Q: The target is a heavy-metal-associated domain-containing protein from Halarchaeum.

Target sequence: MSYTSSRDDAAYERFELSVAGLEAAEESRVAQRVERAPGVREVRPDAAAGVVTLVAEGEVAVGDAEWILETAGYPVE

Starting nanobody, numbered sequentially: QVQLQESGGGLVQAGGSLRLSCAASGRTSNIIRMGWFRQAPGKEREFVAAIIVSSGYTNYADSVKGRFTISRDNAKNTVYLQMNSLKPEDTAVYYCAARVVDPNGRKSNYWGQGTQVTVSS

This is the structural model for those sequences.
Amino acid sequence: MSYTSSRDDAAYERFELSVAGLEAAEESRVAQRVERAPGVREVRPDAAAGVVTLVAEGEVAVGDAEWILETAGYPVE
Amino acid sequence: QVQLQESGGGLVQAGGSLRLSCAASGRTSNIIRMGWFRQAPGKEREFVAAIIVSSGYTNYADSVKGRFTISRDNAKNTVYLQMNSLKPEDTAVYYCAARVVDPNGRKSNYWGQGTQVTVSS
């Protein structure tokens, strides 16, 4: 049953970003930085796969997350 | 290629306001997003605000929501950051950024040199 967040759930999609140079020791720092992006709900870094998975409001939020990653030293492919 | 030039930084008392400008020149027709980042001494550069050129949609970092407004002049390749209710924690070098997508889909980022904002109590 949809309780209170049905718009929020419907507005969020899963996105996967390929990220160069991500290391396991940096995963928590990366997640903390990217979570600050507007419209980003969840961040799951995976250094072994070289990706960061986002649950976000769409391409605008993803674009902002990409800028944050790049300024933190993690170029998005 | 795109060149970005920031202006409008300076010294302001807490509670005050400043308006930053960023003028884009060069091959500006492919700019799809413009925005602002900032870097305080000893800290990492952090996202502040962004605007999508085609739609005017805006995003803000939580720390500046309700106080800062990003806008763009449609006739110019210029974006502004109106900063109200400034706090000492807003002290930083503010960098303009632009994201460009060429006709082949290649993405590039461009940065300005930065403008200093200092908020005194």

A: All the structures and outcomes here are computed, and none has been checked by experiment.

Q: What does Arg33Leu do in the binder's CDR1?

A: It is predicted to impair binding. Leucine replaces a long, positively charged side chain with a shorter hydrocarbon. Neither the starting design nor the variant has a reliable placement on the target, so contacts cannot explain the difference.

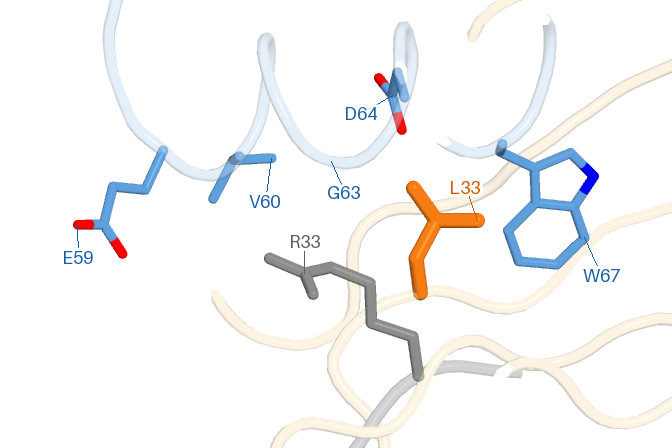
Arg33Leu near target Val60, Asp64 and Trp67, with the old side chain gray, the new one orange and target residues blue. These views use one predicted model apiece and draw its polar contacts as dashes; some don't hold up in repeat predictions, and the text doesn't count them.

Q: And Asn59Met, in CDR2?

A: Predicted binding is weaker. Methionine gives up the hydrogen-bonding amide of asparagine, but with both complexes uncertain, no particular lost bond can be blamed.

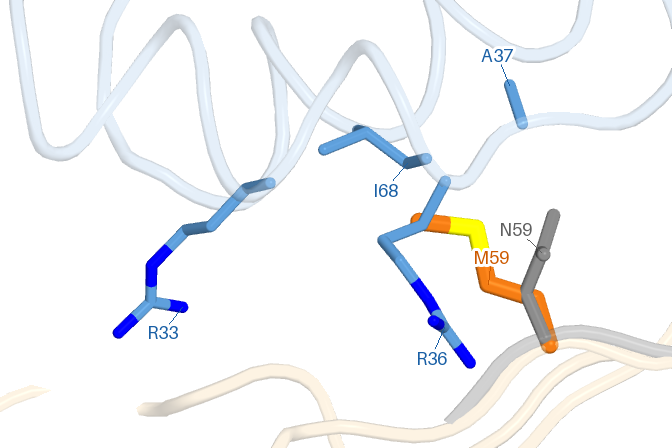
Asn59Met near target Arg33, Arg36 and Ile68, with the old binder laid onto the new pose.

Q: What about Arg33Tyr in the binder?

A: This is expected to hurt. Again the model finds no dependable arrangement. Tyrosine and leucine both remove the positive charge, which may be their shared drawback. The starting design remains the parent.

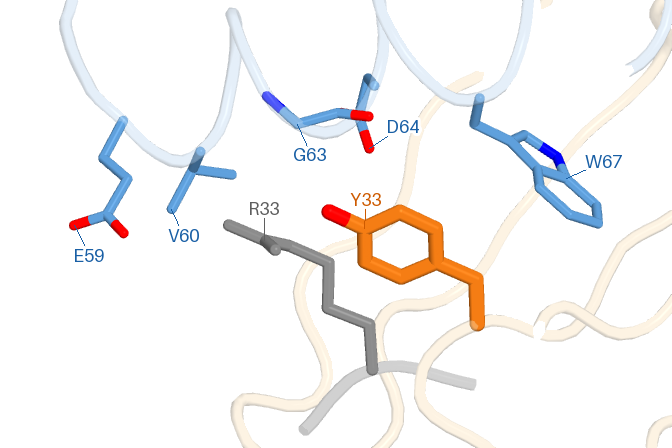
Arg33Tyr beside target Val60, Asp64 and Trp67.

Q: How does Asn109Thr fare in CDR3?

A: It is predicted to improve binding, and this variant becomes the parent. The complex now has a well-defined arrangement, in which Thr109 hydrogen-bonds to Trp67 on a target helix and rests against it. A compact side chain with a hydroxyl seems to suit the space beside that large ring.

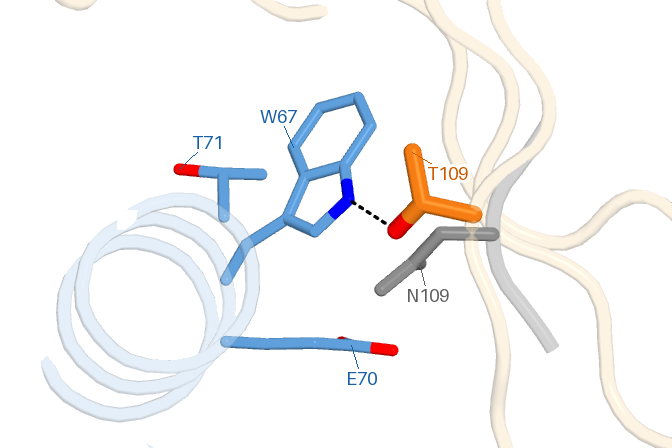
Asn109Thr near target Trp67, Glu70 and Thr71, with the old binder laid onto the new pose.

Q: What follows from Gly35Ser/Lys107Phe/Thr109Tyr, across CDR1 and CDR3?

A: Predicted binding is much weaker, and the placement becomes uncertain. In the parent, Gly35 grazes target Trp67, Lys107 brushes target Glu66 and Glu70, and Thr109 bonds to Trp67. Larger side chains at 35 and 109 could crowd the tryptophan, though the substitutions cannot be judged separately.

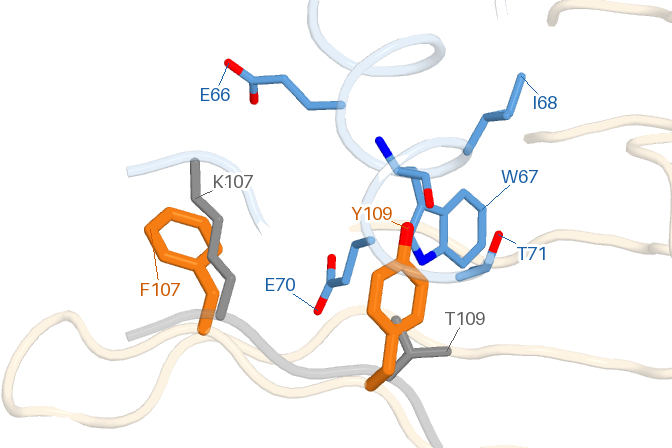
Thr109Tyr and Lys107Phe near target Glu66, Trp67 and Glu70, with the variant laid onto the earlier design's pose.

Q: What happens with Arg99Ile in CDR3?

A: The substitution is expected to hurt. Arg99 forms salt bridges with target Glu66 and Glu70 while lying against Trp67. Isoleucine offers a nonpolar surface but cannot pair with the acids, which probably explains why the variant has no settled position.

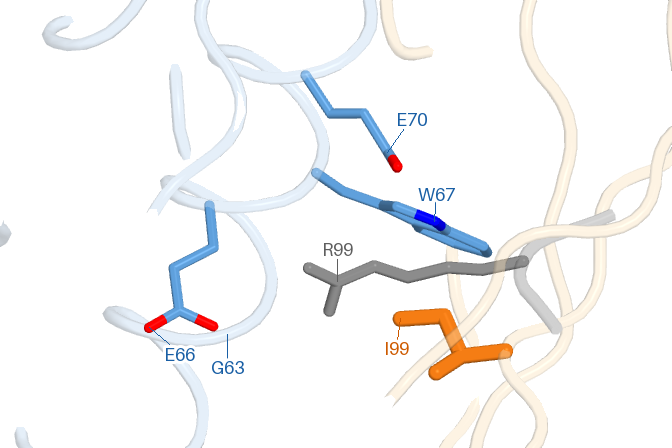
Arg99Ile beside target Glu66, Trp67 and Glu70.

Q: And Tyr57Asn/Arg99Met, in CDR2 and CDR3?

A: The pair is predicted to impair binding, leaving the arrangement in doubt. Tyr57 sits against target Val60, and asparagine is smaller and more polar. Methionine keeps some of arginine's reach but lacks the charge for Glu66 and Glu70. Either change could be responsible.

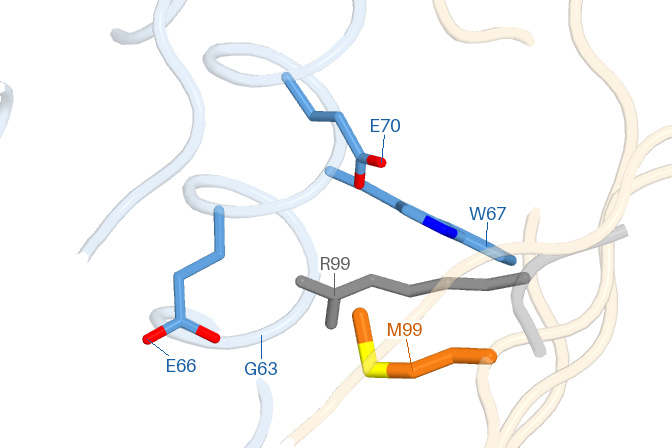
Arg99Met beside target Glu66, Trp67 and Glu70.

Q: What if the binder's side chain is removed altogether, with Arg33Gly?

A: Predicted binding is weaker. The parent's Arg33 lies along target Gly63 and Trp67 and makes a salt bridge with Asp64. Glycine leaves only a faint contact with Trp67, and the nanobody docks differently. The arginine appears to help fix its orientation.

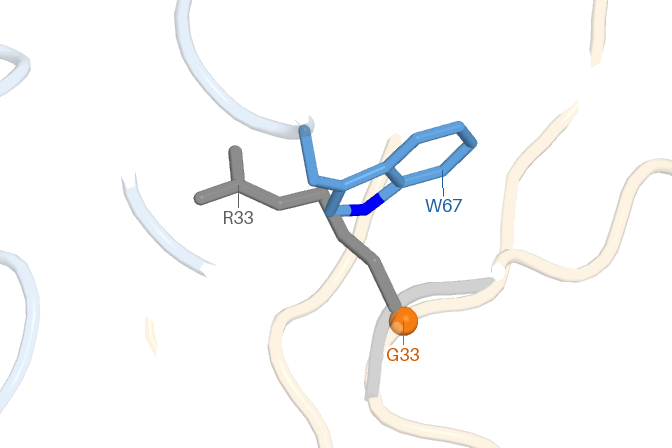
Arg33Gly near target Trp67, with the old binder laid onto the new pose.

Q: How about Ala50Val/Thr109Tyr, in CDR2 and CDR3?

A: This is expected to hurt badly, and no trustworthy arrangement remains. Ala50 and Thr109 both touch target Trp67, and both replacements are bulkier, so crowding is plausible. Tyr109 has now appeared in two much weaker variants, though never alone.

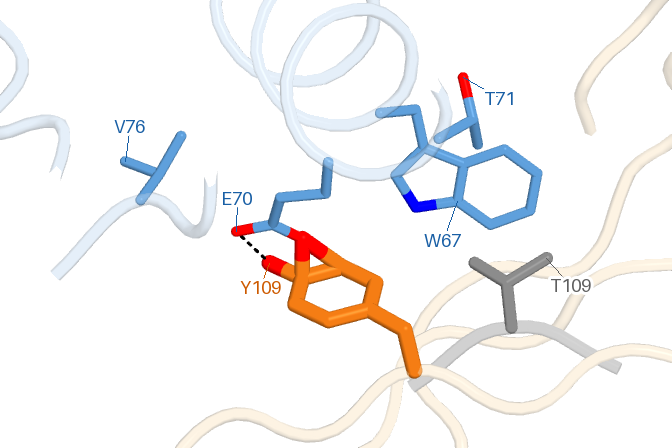
Thr109Tyr near target Trp67, Glu70 and Thr71.

Q: What does Ile32Asp/Met34Leu do in CDR1?

A: It is predicted to improve binding, and both substitutions pass into the parent. Position 32 has no lasting target contact before or after, and position 34 only skims Trp67 in either form. The gains lie in CDR3, where Lys107 now rests against target Glu70 and Thr109 against Thr71. The pair may act indirectly by adjusting how the loops sit.

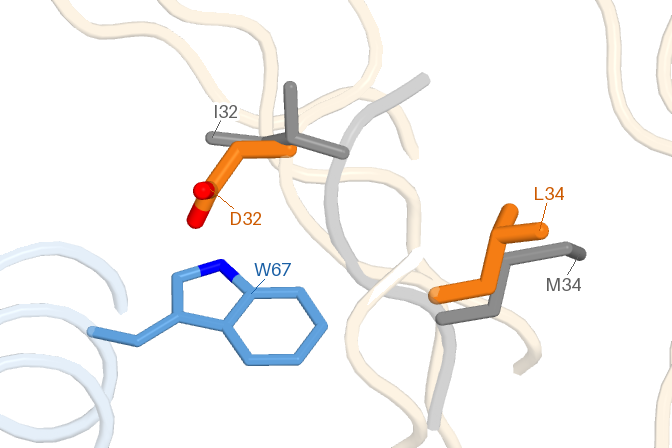
Met34Leu and Ile32Asp with target Trp67.

Q: And Arg33His/Arg99Leu in the binder?

A: Predicted binding is far weaker, with no clear placement. The arginines supply the salt bridges to target Asp64, Glu66 and Glu70, and both touch Trp67. Histidine is shorter and mostly neutral, and leucine is uncharged, so the variant probably leaves this acidic stretch of helix poorly matched.

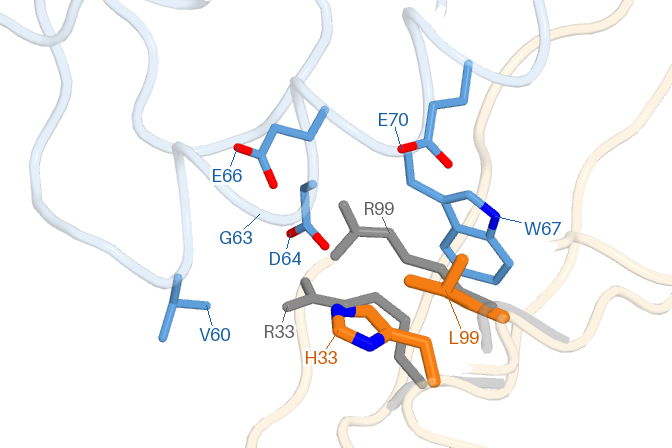
Arg33His and Arg99Leu near target Asp64, Glu66, Trp67 and Glu70.

Q: What comes of Gly35Ser/Asn59Asp/Arg99Ile, with a substitution in each CDR?

A: It is predicted to impair binding severely, and the docking becomes unreliable. The parent's Asn59 touches target Pro38 and hydrogen-bonds to Asp64, where an aspartate would bring like charges together. Ile99, already unfavorable alone, cannot make the salt bridges, and Ser35 adds bulk near Trp67. Their individual shares are unknown.

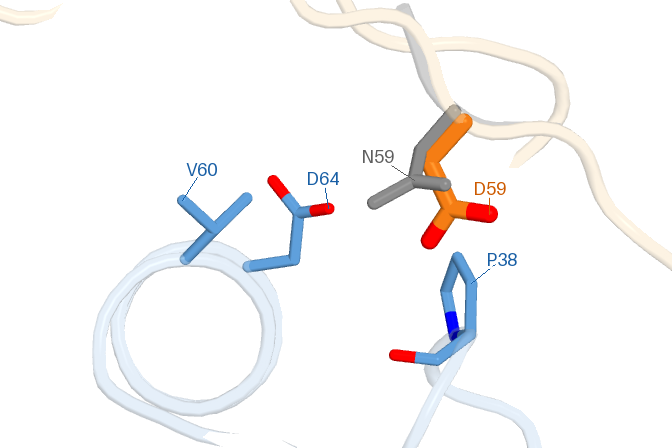
Asn59Asp near target Pro38, Val60 and Asp64, with the variant laid onto the earlier design's pose.

Q: How does Asn59Met/Arg99Asp compare with the parent?

A: Its predicted binding is much weaker, and its position is unresolved. Methionine cannot reproduce the amide's hydrogen bond to target Asp64. Aspartate reverses the charge facing Glu66 and Glu70, likely turning attraction into repulsion. Both could contribute.

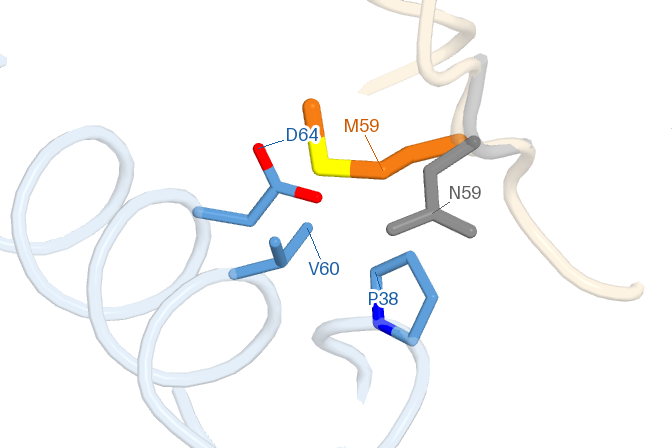
Asn59Met near target Pro38, Val60 and Asp64, with the variant laid onto the earlier design's pose.

Q: What about Thr109Ser?

A: Predicted binding is essentially unchanged, and the parent keeps threonine. Serine preserves the hydrogen bond to target Trp67 but loses the close fit against Trp67 and Thr71. This suggests that the small hydroxyl-bearing side chain matters more than threonine's extra methyl group.

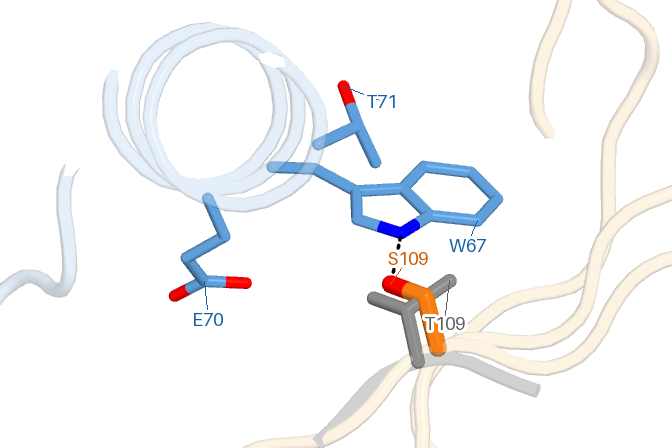
Thr109Ser beside target Trp67, Glu70 and Thr71.

Q: And Arg33Asp/Ile52Val, in CDR1 and CDR2?

A: The combination is expected to hurt greatly, and the model no longer places the binder reliably. Aspartate puts a negative charge where arginine paired with target Asp64, while valine shortens a side chain touching Val60. Charge reversal is the likelier cause, since the other replacements of the binder's Arg33 are also unfavorable.

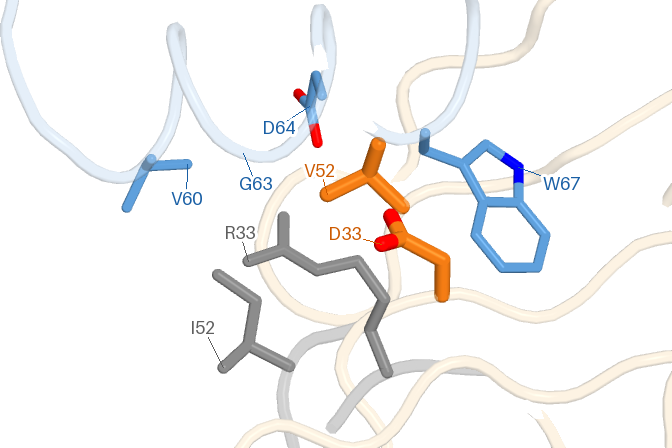
Arg33Asp and Ile52Val near target Val60, Asp64 and Trp67.

Q: What is the effect of Lys107Val in CDR3?

A: It is predicted to impair binding. In this parent, Lys107 forms a salt bridge with target Glu66 and lies against Glu70. Valine loses the bridge and only just reaches Glu70. Its short, neutral side chain seems to offer nothing in exchange.

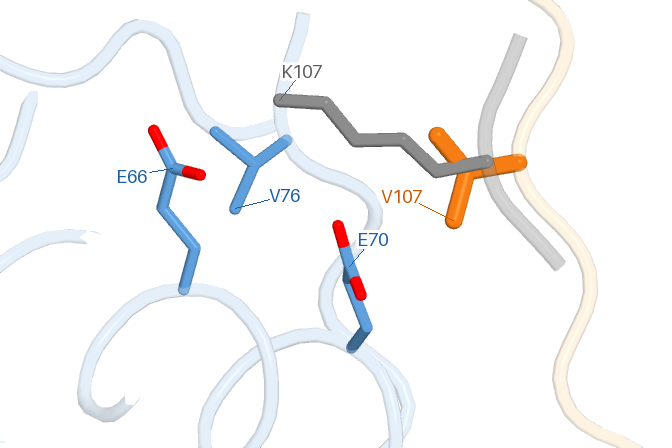
Lys107Val near target Glu66, Glu70 and Val76.

Q: How does Tyr57Ile fare?

A: Predicted binding is stronger, so Ile57 is carried forward. Both side chains sit against target Val60, and the contacts alone do not explain the gain. A compact, branched hydrocarbon may simply fit the valine better than a long ring with a polar tip.

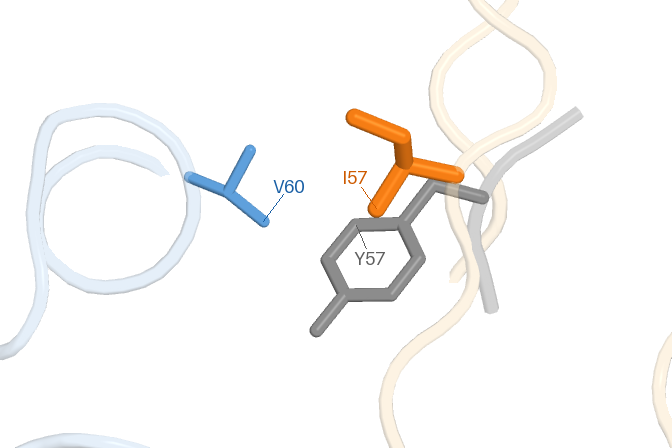
Tyr57Ile beside target Val60.

Q: What happens with Ile52Val/Val101Arg/Lys107Phe, across CDR2 and CDR3?

A: The set is expected to help, and all three enter the parent. The contacts do not show why. Val52 has a lighter contact with target Val60 than isoleucine does, and position 101 makes no persistent contact in either form. Phe107 gives up the Glu66 salt bridge and only brushes Glu70. Arg101 might restore general attraction to the acidic target, but no substitution can be credited individually.

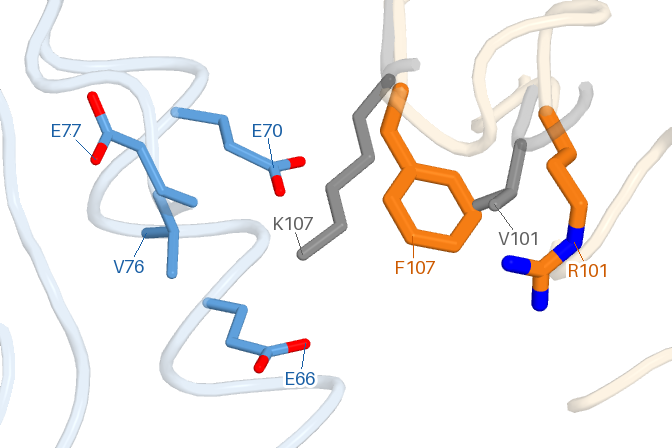
Lys107Phe and Val101Arg near target Glu66, Glu70 and Glu77.

Q: And Gly35Ser/Phe107Ile?

A: This is predicted to impair binding sharply, leaving no dependable arrangement. In the parent, Gly35 has only a light contact with target Trp67, as Phe107 does with Glu70. Every variant containing Ser35 is much weaker in the predictions, which hints that there is no room for a side chain there. Serine never appears alone, however, so Ile107 may share the blame.

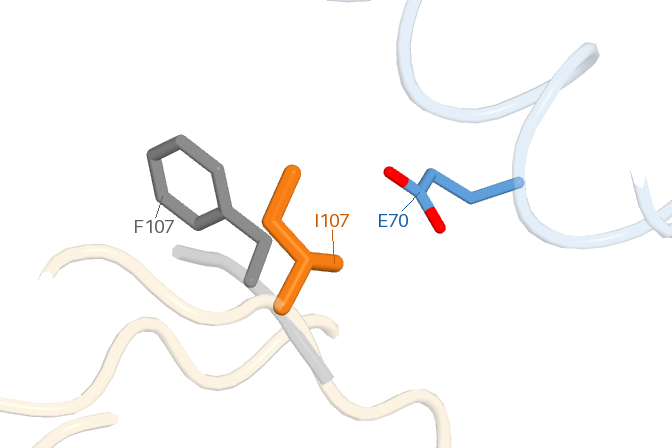
Phe107Ile near target Glu70.

Q: Which design comes out best overall?

A: It is the one carrying Ile32Asp/Met34Leu/Ile52Val/Tyr57Ile/Val101Arg/Lys107Phe/Asn109Thr. Its predicted binding is far stronger than that of the starting design, and its modelled interface is well defined.

Final sequence: QVQLQESGGGLVQAGGSLRLSCAASGRTSNIDRLGWFRQAPGKEREFVAAIVVSSGITNYADSVKGRFTISRDNAKNTVYLQMNSLKPEDTAVYYCAARVRDPNGRFSTYWGQGTQVTVSS

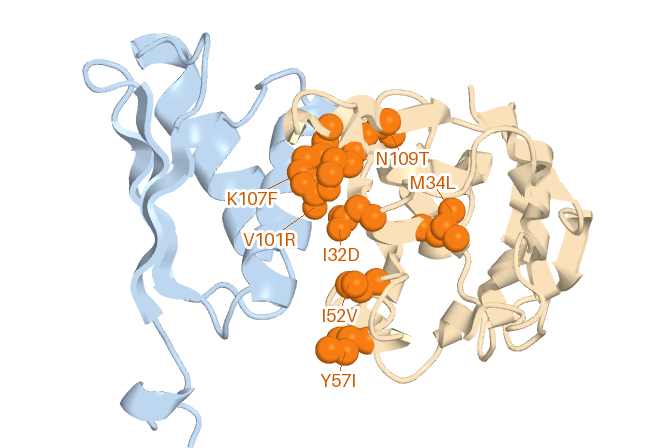
The whole final complex, with the target pale blue, the binder pale orange and side chains that differ from the start as orange spheres.

Q: What does this target want from a binder?

A: The predictions favor a binder that surrounds target Trp67 and matches the acids around it. Binder positions 33 and 99 favor arginine, whose long side chain can lie against the ring while pairing with Asp64, from position 33, or Glu66 and Glu70, from position 99. Position 109 favors threonine or serine for a hydrogen bond to Trp67, and small Ala50 and Ala97 also nestle against it.

In CDR2, the predictions favor isoleucine at 57 against target Val60, and asparagine at 59 to touch Pro38 and bond with Asp64. The framework contributes too, although it is never varied. Binder Phe37 meets target Trp67 and Thr71, Phe47 meets Pro38, Asp64 and Ile68, and Trp111 meets Thr71. Binder Glu44 forms salt bridges with the target's Arg29 and Arg33, and the backbone of binder Arg45 hydrogen-bonds to that same target Arg33.

The clearest thing to avoid is losing either arginine at binder positions 33 and 99. Acidic residues at 33, 59 or 99 and added bulk at 35, 50 or 109 also look unfavorable, though that evidence comes only from combined substitutions.